Student: The target is a serine/threonine-specific protein phosphatase domain-containing protein.

Target sequence: MGEPKLVEIKDAEKIIFVGDTHGDLEVSQKVIQDYLKPGNVLIFLGDYVDRGFFSKQNLDFLLENKTESPPQVYLLQGNHEGHRILELSPADFWEGLDRELYELYASIVERFPLVAVSKDIIALHGALPDVENLAEINQIELGNEKWEQITWGDWTEAEGEQLVSISTGRPLFGRDWFFRIMNRLKKKVLVRAHQPRAPQFMFDNKCLTIFTSSAYSRERTIAIADLSKPIKDARDLEIRVI

Starting binder: SAAKYLIQLLDIMEKNGADPPLISYIWKLLIQLLRNSEDKSGSKSRPTPIPSDDDDDDDRDRRRRR

In silico complex, binder last:
């Protein structure tokens, strides 16, 4: 059966969060080889294509591993998985596809979940959607405002809720938006990616931003949550360079 | 190619609660067909990356291109 837009991970010993891979096949291969083991769940936060050199191969590899190990591999939507819904730049993978492959890959990636949760952790690509509860996530229509908050949203430490990005024009959310929604959803830690210039830790260490790709100037990092231990903020996750 | 018919089949199977191993098998067939397709994503003429201190790595949607 296809996965809902909200997935809950209940039976993991550890969760490995993987940020934007952007066609970095080598890092995806390394993460799968080293971490796809009994007791582990891997959550990829989106953006599997564009920017990097092996976009198709990277997406195909991740899809294959999802089909081989469905309860252990989760592929969330980033903004690059929404190209048919809201075109973007850079989009070298999408622009290089003939129409038939474009429609096929778009159809496939639009089936990916939007949000994953486990205990006190919520994981998604960009920013928190303005929902009243977790179940509402399953009702989000692709392309709507809440989908855009999840897949396109950026964070700033500034006070306030909805703000204006001078540099990108992307949806930008402040400190009050973060804490209001995290409290509403009763979650303690957000793990996300998307925003290459975001500090790794934001909002009193309750928001972790990771990237797992050679396409950016940042180190390729993953985050590991040991679910046998209490998790109160993002410093309780192990951050590892790949 | 047959890949679009496999997607349509998957839609029907998932909506009707088909057996999970059968759904997984159809996904595997679809992925194999995609892997056999020609790779057209930028393999030869990729631009040289701009140096790493360039901070123009942000994605922009079509409403904000330019």
């Amino acid at each position: 059966m296809g996965e809902p837009k909200l997935v809950e991970i209940k039976d993991a010993e550890k969760i490995i969060f993987v940020g934007d891979t952007h066609g970095d096949l080598e890092v995806s291969q390394k993460v799968i080889q080293d971490y796809l083991k009994p007791g582990n769940v891997l959550i990829f936060l989106g953006d599997y294509v564009d920017r990097g050199f092996f976009s198709k191969q990277n997406l195909d590899f991740l899809l294959e591993n999802k089909t081989e190990s469905p309860p252990q591999v989760y592929l969330l939507q980033g903004n690059h998985e929404g190209h048919r819904i809201l075109e973007l730049s850079p989009a070298d993978f999408w622009e290089g596809l003939d129409r038939e492959l474009y429609e096929l890959y778009a159809s496939i990636v639009e089936r990916f979940p939007l949000v994953a949760v486990s205990k006190d952790i919520i994981a998604l690509h960009g920013a928190l959607p303005d929902v009243e509860n977790l179940a509402e996530i399953n009702q989000i229509e692709l392309g709507n405002e809440k989908w855009e908050q999840i897949t396109w949203g950026d964070w700033t430490e500034a006070e306030g809720e909805q703000l204006v990005s001078i540099s990108t024009g992307r949806p930008l959310f402040g400190r009050d938006w973060f804490f209001r929604i995290m409290n509403r959803l009763k979650k303690k830690v957000l793990v996300r990616a998307h925003q290459p210039r975001a500090p790794q830790f934001m909002f009193d260490n309750k928001c972790l931003t990771i990237f797992t790709s050679s396409a950016y100037s940042r180190e390729r990092t993953i985050a590991i949550a040991d679910l046998s231990k209490p998790i109160k903020d993002a410093r309780d996750l192990e951050i590892r360079v790949i | 190619s047959a890949a679009k018919y496999l997607i349509q089949l998957l839609d029907i199977m998932e909506k009707n609660g088909a057996d999970p191993p059968l759904i997984s098998y159809i996904w595997k067939l679809l992925i194999q067909l995609l892997r056999n397709s020609e790779d057209k994503s930028g393999s030869k003429s990729r631009p040289t990356p701009i140096p790493s201190d360039d901070d123009d790595d942000d994605d922009r949607d079509r409403r904000r291109r330019r």

All structures and binding outcomes here are computed predictions, not measurements.

The first variant changes binder Ser24 to Asn and Arg63 to Ile. Ser24 grazes target Thr67, while Arg63 meets target Leu86 and salt-bridges Glu148. True or false: predicted binding weakens.

Tutor: False, it strengthens, and this becomes the incumbent. Asn24, in helix 2, hydrogen-bonds to the target's Thr67 backbone, and Ile63, in the tail, rests against target Leu86 and Trp152. That hydrophobic patch plausibly suits isoleucine, but the pose also shifts, so credit is uncertain.

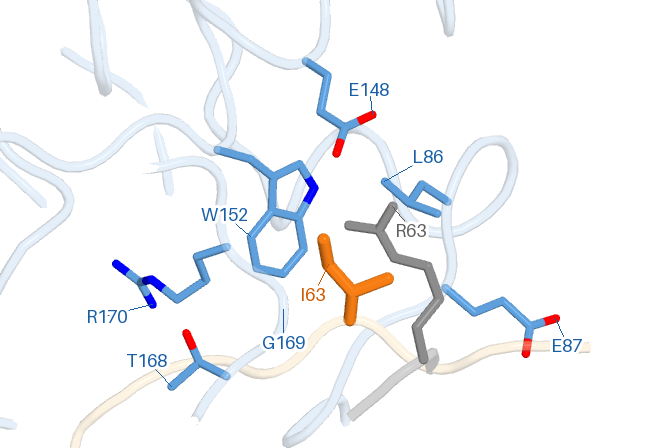
Arg63 to Ile near target Leu86, Glu148 and Trp152, with the old side chain gray, the new orange and the target blue. Only one of the repeated predictions is pictured each time, with dashes for its possible hydrogen bonds; the text follows the consensus of the predictions, so the two can differ.

Student: In helix 2, Lys28 touches target Thr67, and Arg35 touches target Asp60 and salt-bridges Glu64. Would Lys28 to Met with Arg35 to His help or hurt?

Tutor: Hurt, the predictions say. Met28 still touches Thr67, but His35 only brushes the target. Shorter and mostly uncharged, histidine loses the salt bridge, a likely cause, though Met28 may contribute.

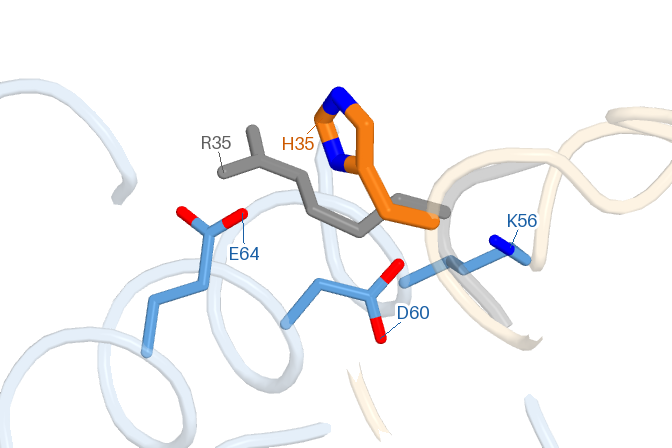
Arg35 to His beside target Lys56, Asp60 and Glu64.

Student: Loop residue Asp39 touches target Lys56, and Ser41 has no lasting partner. Would Asp39 to Tyr with Ser41 to Tyr bind less well than the incumbent?

Tutor: No, predicted binding is about the same. Tyr39 keeps that contact and Tyr41 finds none, so the rings seem to add little.

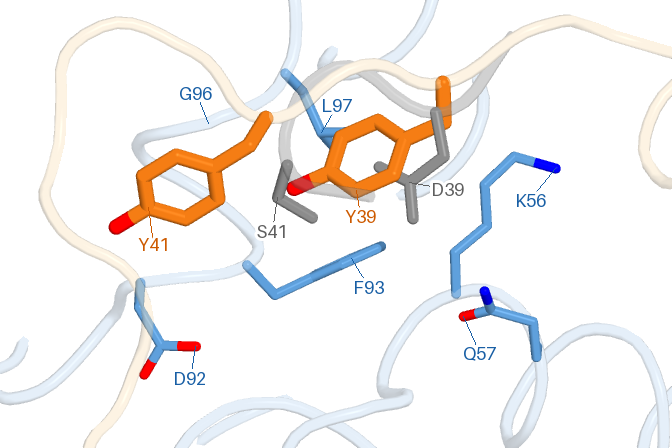
Asp39 to Tyr and Ser41 to Tyr near target Lys56 and Leu97.

Student: Glu38 skims target Leu101, while Arg62 hydrogen-bonds to the backbones of target Ser89 and Ser167. With Glu38 to Ser and Arg62 to Thr, is binding tightened or loosened?

Tutor: Seemingly neither, as modelled. Ser38 loses touch, and Thr62 trades the Ser167 bond for contact with target Thr168. Its Ser89 bond joins backbone to backbone, which probably explains the tolerance.

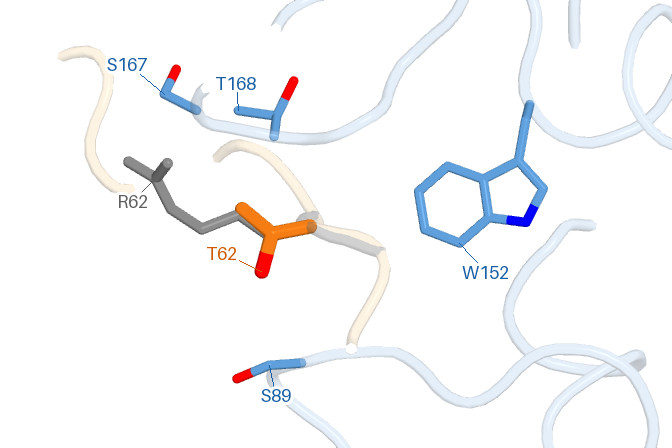
Arg62 to Thr beside target Ser89, Ser167 and Thr168.

Student: Ser37 grazes target Lys56 and Leu101. Arg60 touches target Pro196, close to the like charge of Arg197. True or false: Ser37 to Met with Arg60 to Tyr weakens predicted binding.

Tutor: False, it strengthens, giving a new incumbent. Met37 lies against target Glu100, Leu101 and Leu104, and its backbone bonds to Lys56. Tyr60 spreads across target Arg170, Gln195, Pro196 and Arg197, hydrogen-bonding to the latter's backbone. Added hydrophobic contact and relief of repulsion could both contribute.

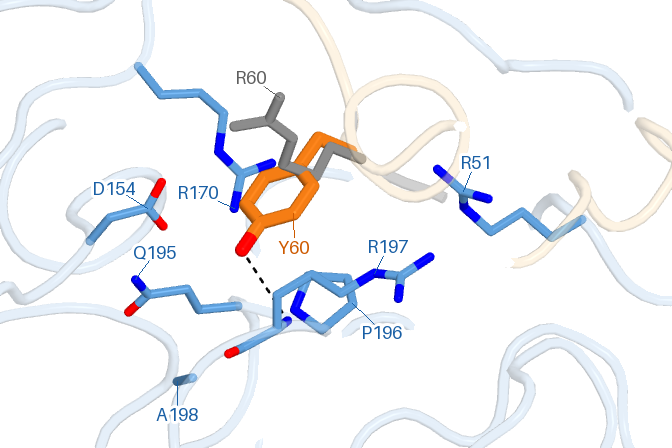
Arg60 to Tyr among target Arg170, Gln195, Pro196 and Arg197.

Student: Asp11, Asp56 and Arg64 salt-bridge target Arg111, Arg197 and Glu95 respectively, and Arg64 also pairs backbones with target Glu87. Would Asp11 to Trp, Asp56 to Glu and Arg64 to Tyr help or hurt?

Tutor: They are predicted to hurt. Trp11 only brushes Arg111, Glu56 loses contact, and Tyr64 merely skims target Leu86. Losing all three bridges and the backbone pairing probably explains it, with no single edit isolated.

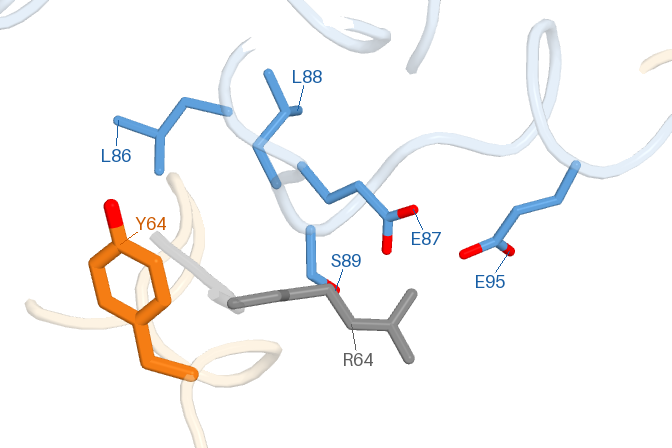
Arg64 to Tyr near target Leu86, Glu87 and Glu95.

Student: In the loop, Lys40 grazes target Asp98 and Thr48 grazes target Arg51. Would Lys40 to Pro with Thr48 to Ser bind less well?

Tutor: No, about as well in the predictions. Pro40 settles against target Asp98 and Leu101, while Ser48 makes only glancing contacts. Both positions seem peripheral.

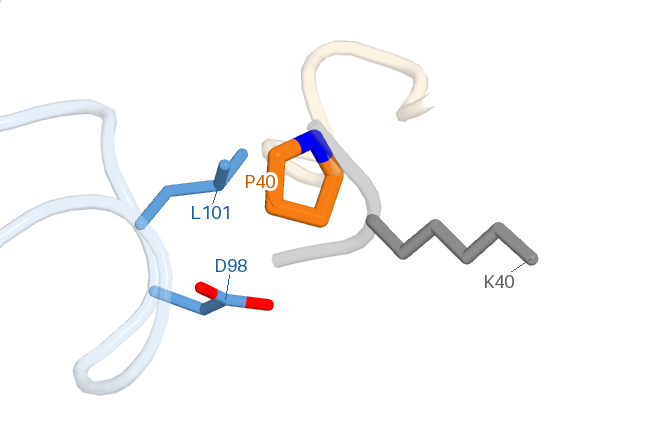
Lys40 to Pro beside target Asp98 and Leu101.

Student: In helix 2, Leu30 touches target Ile108, and Leu34 touches target Leu104 and Tyr105. With Leu30 to Met and Leu34 to Phe, is binding tightened or loosened?

Tutor: Greatly loosened, by the look of the predictions. Both keep their partners, and Phe34 also reaches Ile108. However, binder Ile31 leaves target Thr67, and Met37 loses its bond to target Lys56. Perhaps the ring crowds a snug site and displaces the helix, though Met30 could share the blame.

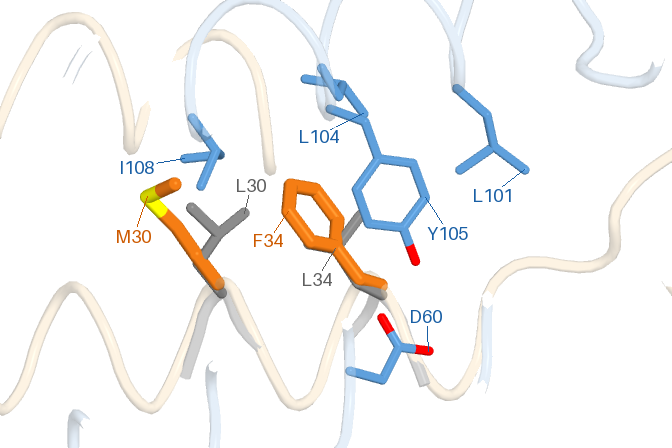
Leu34 to Phe and Leu30 to Met against target Leu104, Tyr105 and Ile108.

Student: Ser1 hydrogen-bonds to target Glu100 through both backbone and side chain, and Arg65 skims target Leu86 and Glu87. True or false: Ser1 to Tyr with Arg65 to Ile weakens predicted binding.

Tutor: True, it weakens. Tyr1 keeps only the backbone bond, and Ile65 skims the same residues. The missing serine bond may matter, as may the loss of positive charge near Glu87.

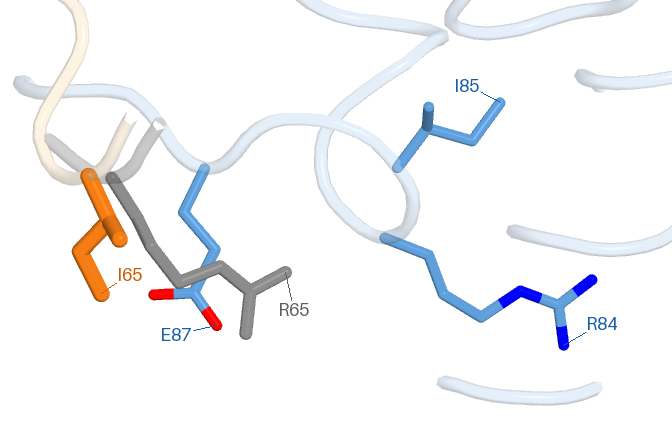
Arg65 to Ile near target Ile85 and Glu87.

Student: Arg46 has no lasting partner, and Asp58 brushes target Arg51. Would Arg46 to Tyr with Asp58 to Glu help or hurt?

Tutor: Neither, really, as computed. Tyr46 stays free and Glu58 brushes the same arginine, so little changes at the interface.

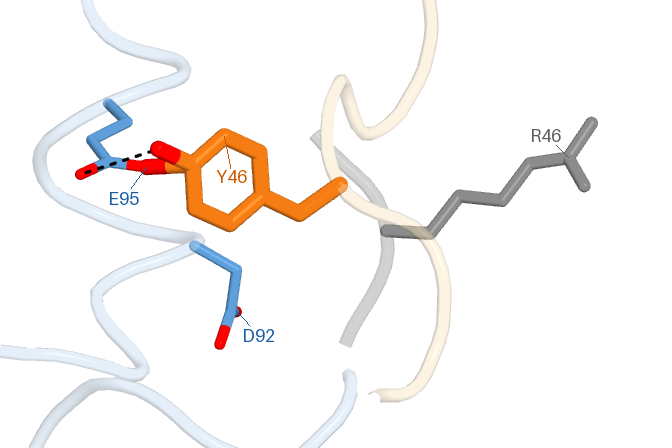
Arg46 to Tyr near target Asp92 and Glu95.

Student: Trp27 lies against target Met1, Ile108 and Arg111, while Tyr60 covers target Arg170 and Gln195 through Arg197. Would Trp27 to Met with Tyr60 to Leu bind less well?

Tutor: No, it is expected to bind about as well. Met27 touches target Met1, Thr67 and Ile108, and Leu60 touches target Thr168 and Pro196. Neither ring appears essential, and leucine likewise avoids a positive charge beside Arg197.

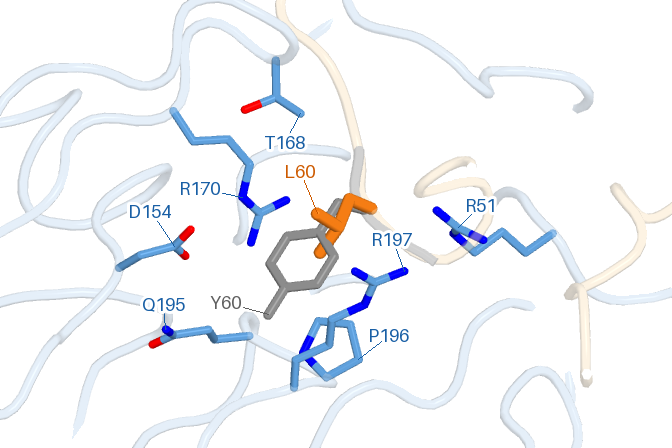
Tyr60 to Leu near target Thr168, Pro196 and Arg197.

Student: Leu10, in helix 1, grazes target Arg111. Arg35 touches target Asp60 and salt-bridges Glu64, and Lys44 has no lasting partner. With Leu10 to Val, Arg35 to Lys and Lys44 to Asp, is binding tightened or loosened?

Tutor: Tightened, the predictions suggest, making this the incumbent. Val10 still grazes Arg111 and Asp44 stays free. Unlike histidine, Lys35 preserves the salt bridge, and it lies against both acids. These small contact changes don't really explain the gain.

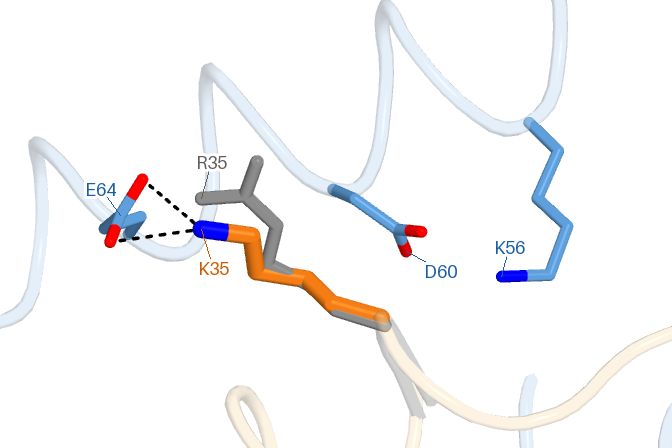
Arg35 to Lys beside target Asp60 and Glu64.

Student: Lys4 brushes target Leu104, and Arg46 now touches target Phe53. True or false: Lys4 to Thr with Arg46 to Lys weakens predicted binding.

Tutor: False; it hardly shifts. Thr4 still brushes Leu104, Lys46 loses Phe53, and binder Ser1 and Arg66 each lose a hydrogen bond. Those contacts seem dispensable.

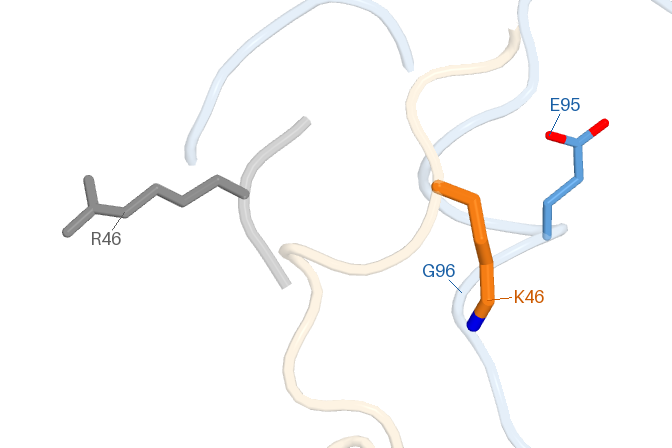
Arg46 to Lys near target Glu95 and Gly96.

Student: Asp57 has no lasting partner, while Asp58's backbone bonds to target Arg51. Would Asp57 to Glu with Asp58 to Glu help or hurt?

Tutor: Neither, by prediction. Glu57 gains a hydrogen bond to target Ser167, but Glu58 only skims Arg51, and binder Asp56 loses its bridge to target Arg197. Gains and losses may cancel.

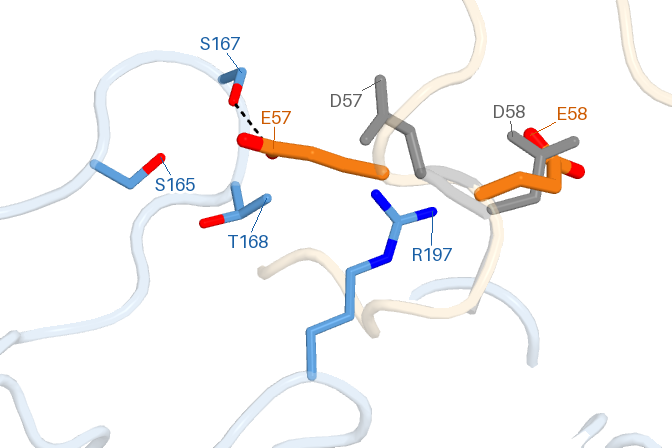
Asp57 to Glu and Asp58 to Glu near target Ser167 and Arg197.

Student: Lys40 grazes target Asp98 and Glu100, and Ser45 makes no regular contact. Would Lys40 to Pro with Ser45 to Asn bind less well?

Tutor: No, modelled binding is similar. Pro40 rests on target Leu97 and Asp98, and Asn45 stays free. Proline again seems tolerated without benefit.

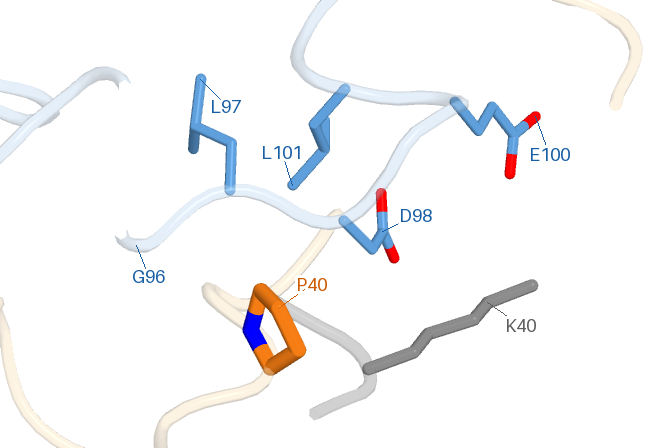
Lys40 to Pro beside target Leu97, Asp98 and Glu100.

Student: Lys4 brushes target Leu104, and Asp39 touches target Leu97. With Lys4 to Thr and Asp39 to Ile, is binding tightened or loosened?

Tutor: Apparently neither, in the predictions. Thr4 keeps its light contact, and Ile39 touches target Lys56 as well as Leu97. As with tyrosine, extra hydrophobic surface at 39 seems to offer little.

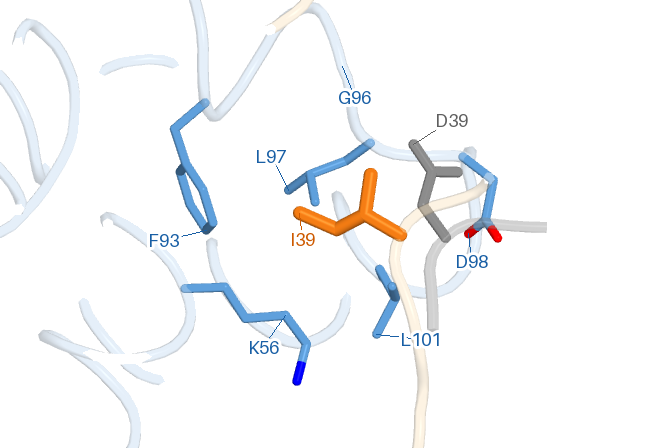
Asp39 to Ile beside target Lys56 and Leu97.

Student: Which design is best overall, and what does this target want?

Tutor: The incumbent, which carries Leu10 to Val, Ser24 to Asn, Arg35 to Lys, Ser37 to Met, Lys44 to Asp, Arg60 to Tyr and Arg63 to Ile. It is predicted to bind far better than the start, with a confidently modelled interface.

Final binder: SAAKYLIQLVDIMEKNGADPPLINYIWKLLIQLLKNMEDKSGSDSRPTPIPSDDDDDDDYDRIRRR

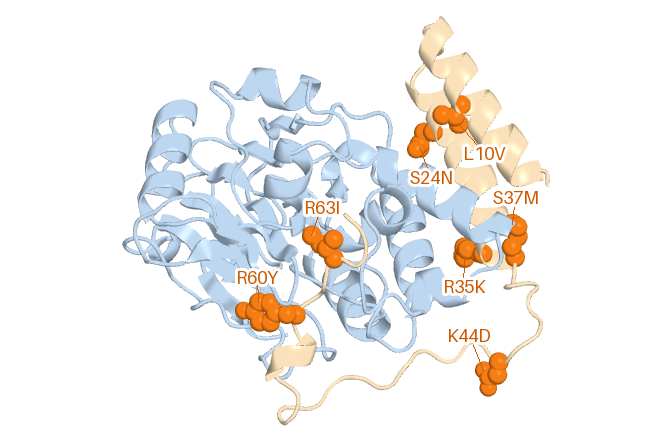
The final complex, with the target pale blue, the binder pale orange and changed side chains as orange spheres.

Tutor: The predictions favor two contact regions. Along the target's helices, they favor hydrophobic binder residues at 27, 30, 31, 34 and 37, especially the leucine pair at 30 and 34 against target Leu104, Tyr105 and Ile108. Around these sit Ser1 bonding to target Glu100, Asp11 facing Arg111, Asn24 at Thr67, and a positive residue at 35 facing Glu64.

In the tail, they favor an uncharged Tyr or Leu at 60, Ile63 against target Leu86 and Trp152, and Arg64 bridging to Glu95. Binder Asp61 also engages target Arg51, Asn79 and His80, though no variant tests it. The loop positions tried from 38 to 48 look tolerant.

Because edits come in groups, individual preferences remain inferences. The predictions argue against giving up several salt bridges together, trading away Ser1 and Arg65 together, and above all replacing the leucine pair with Met and Phe.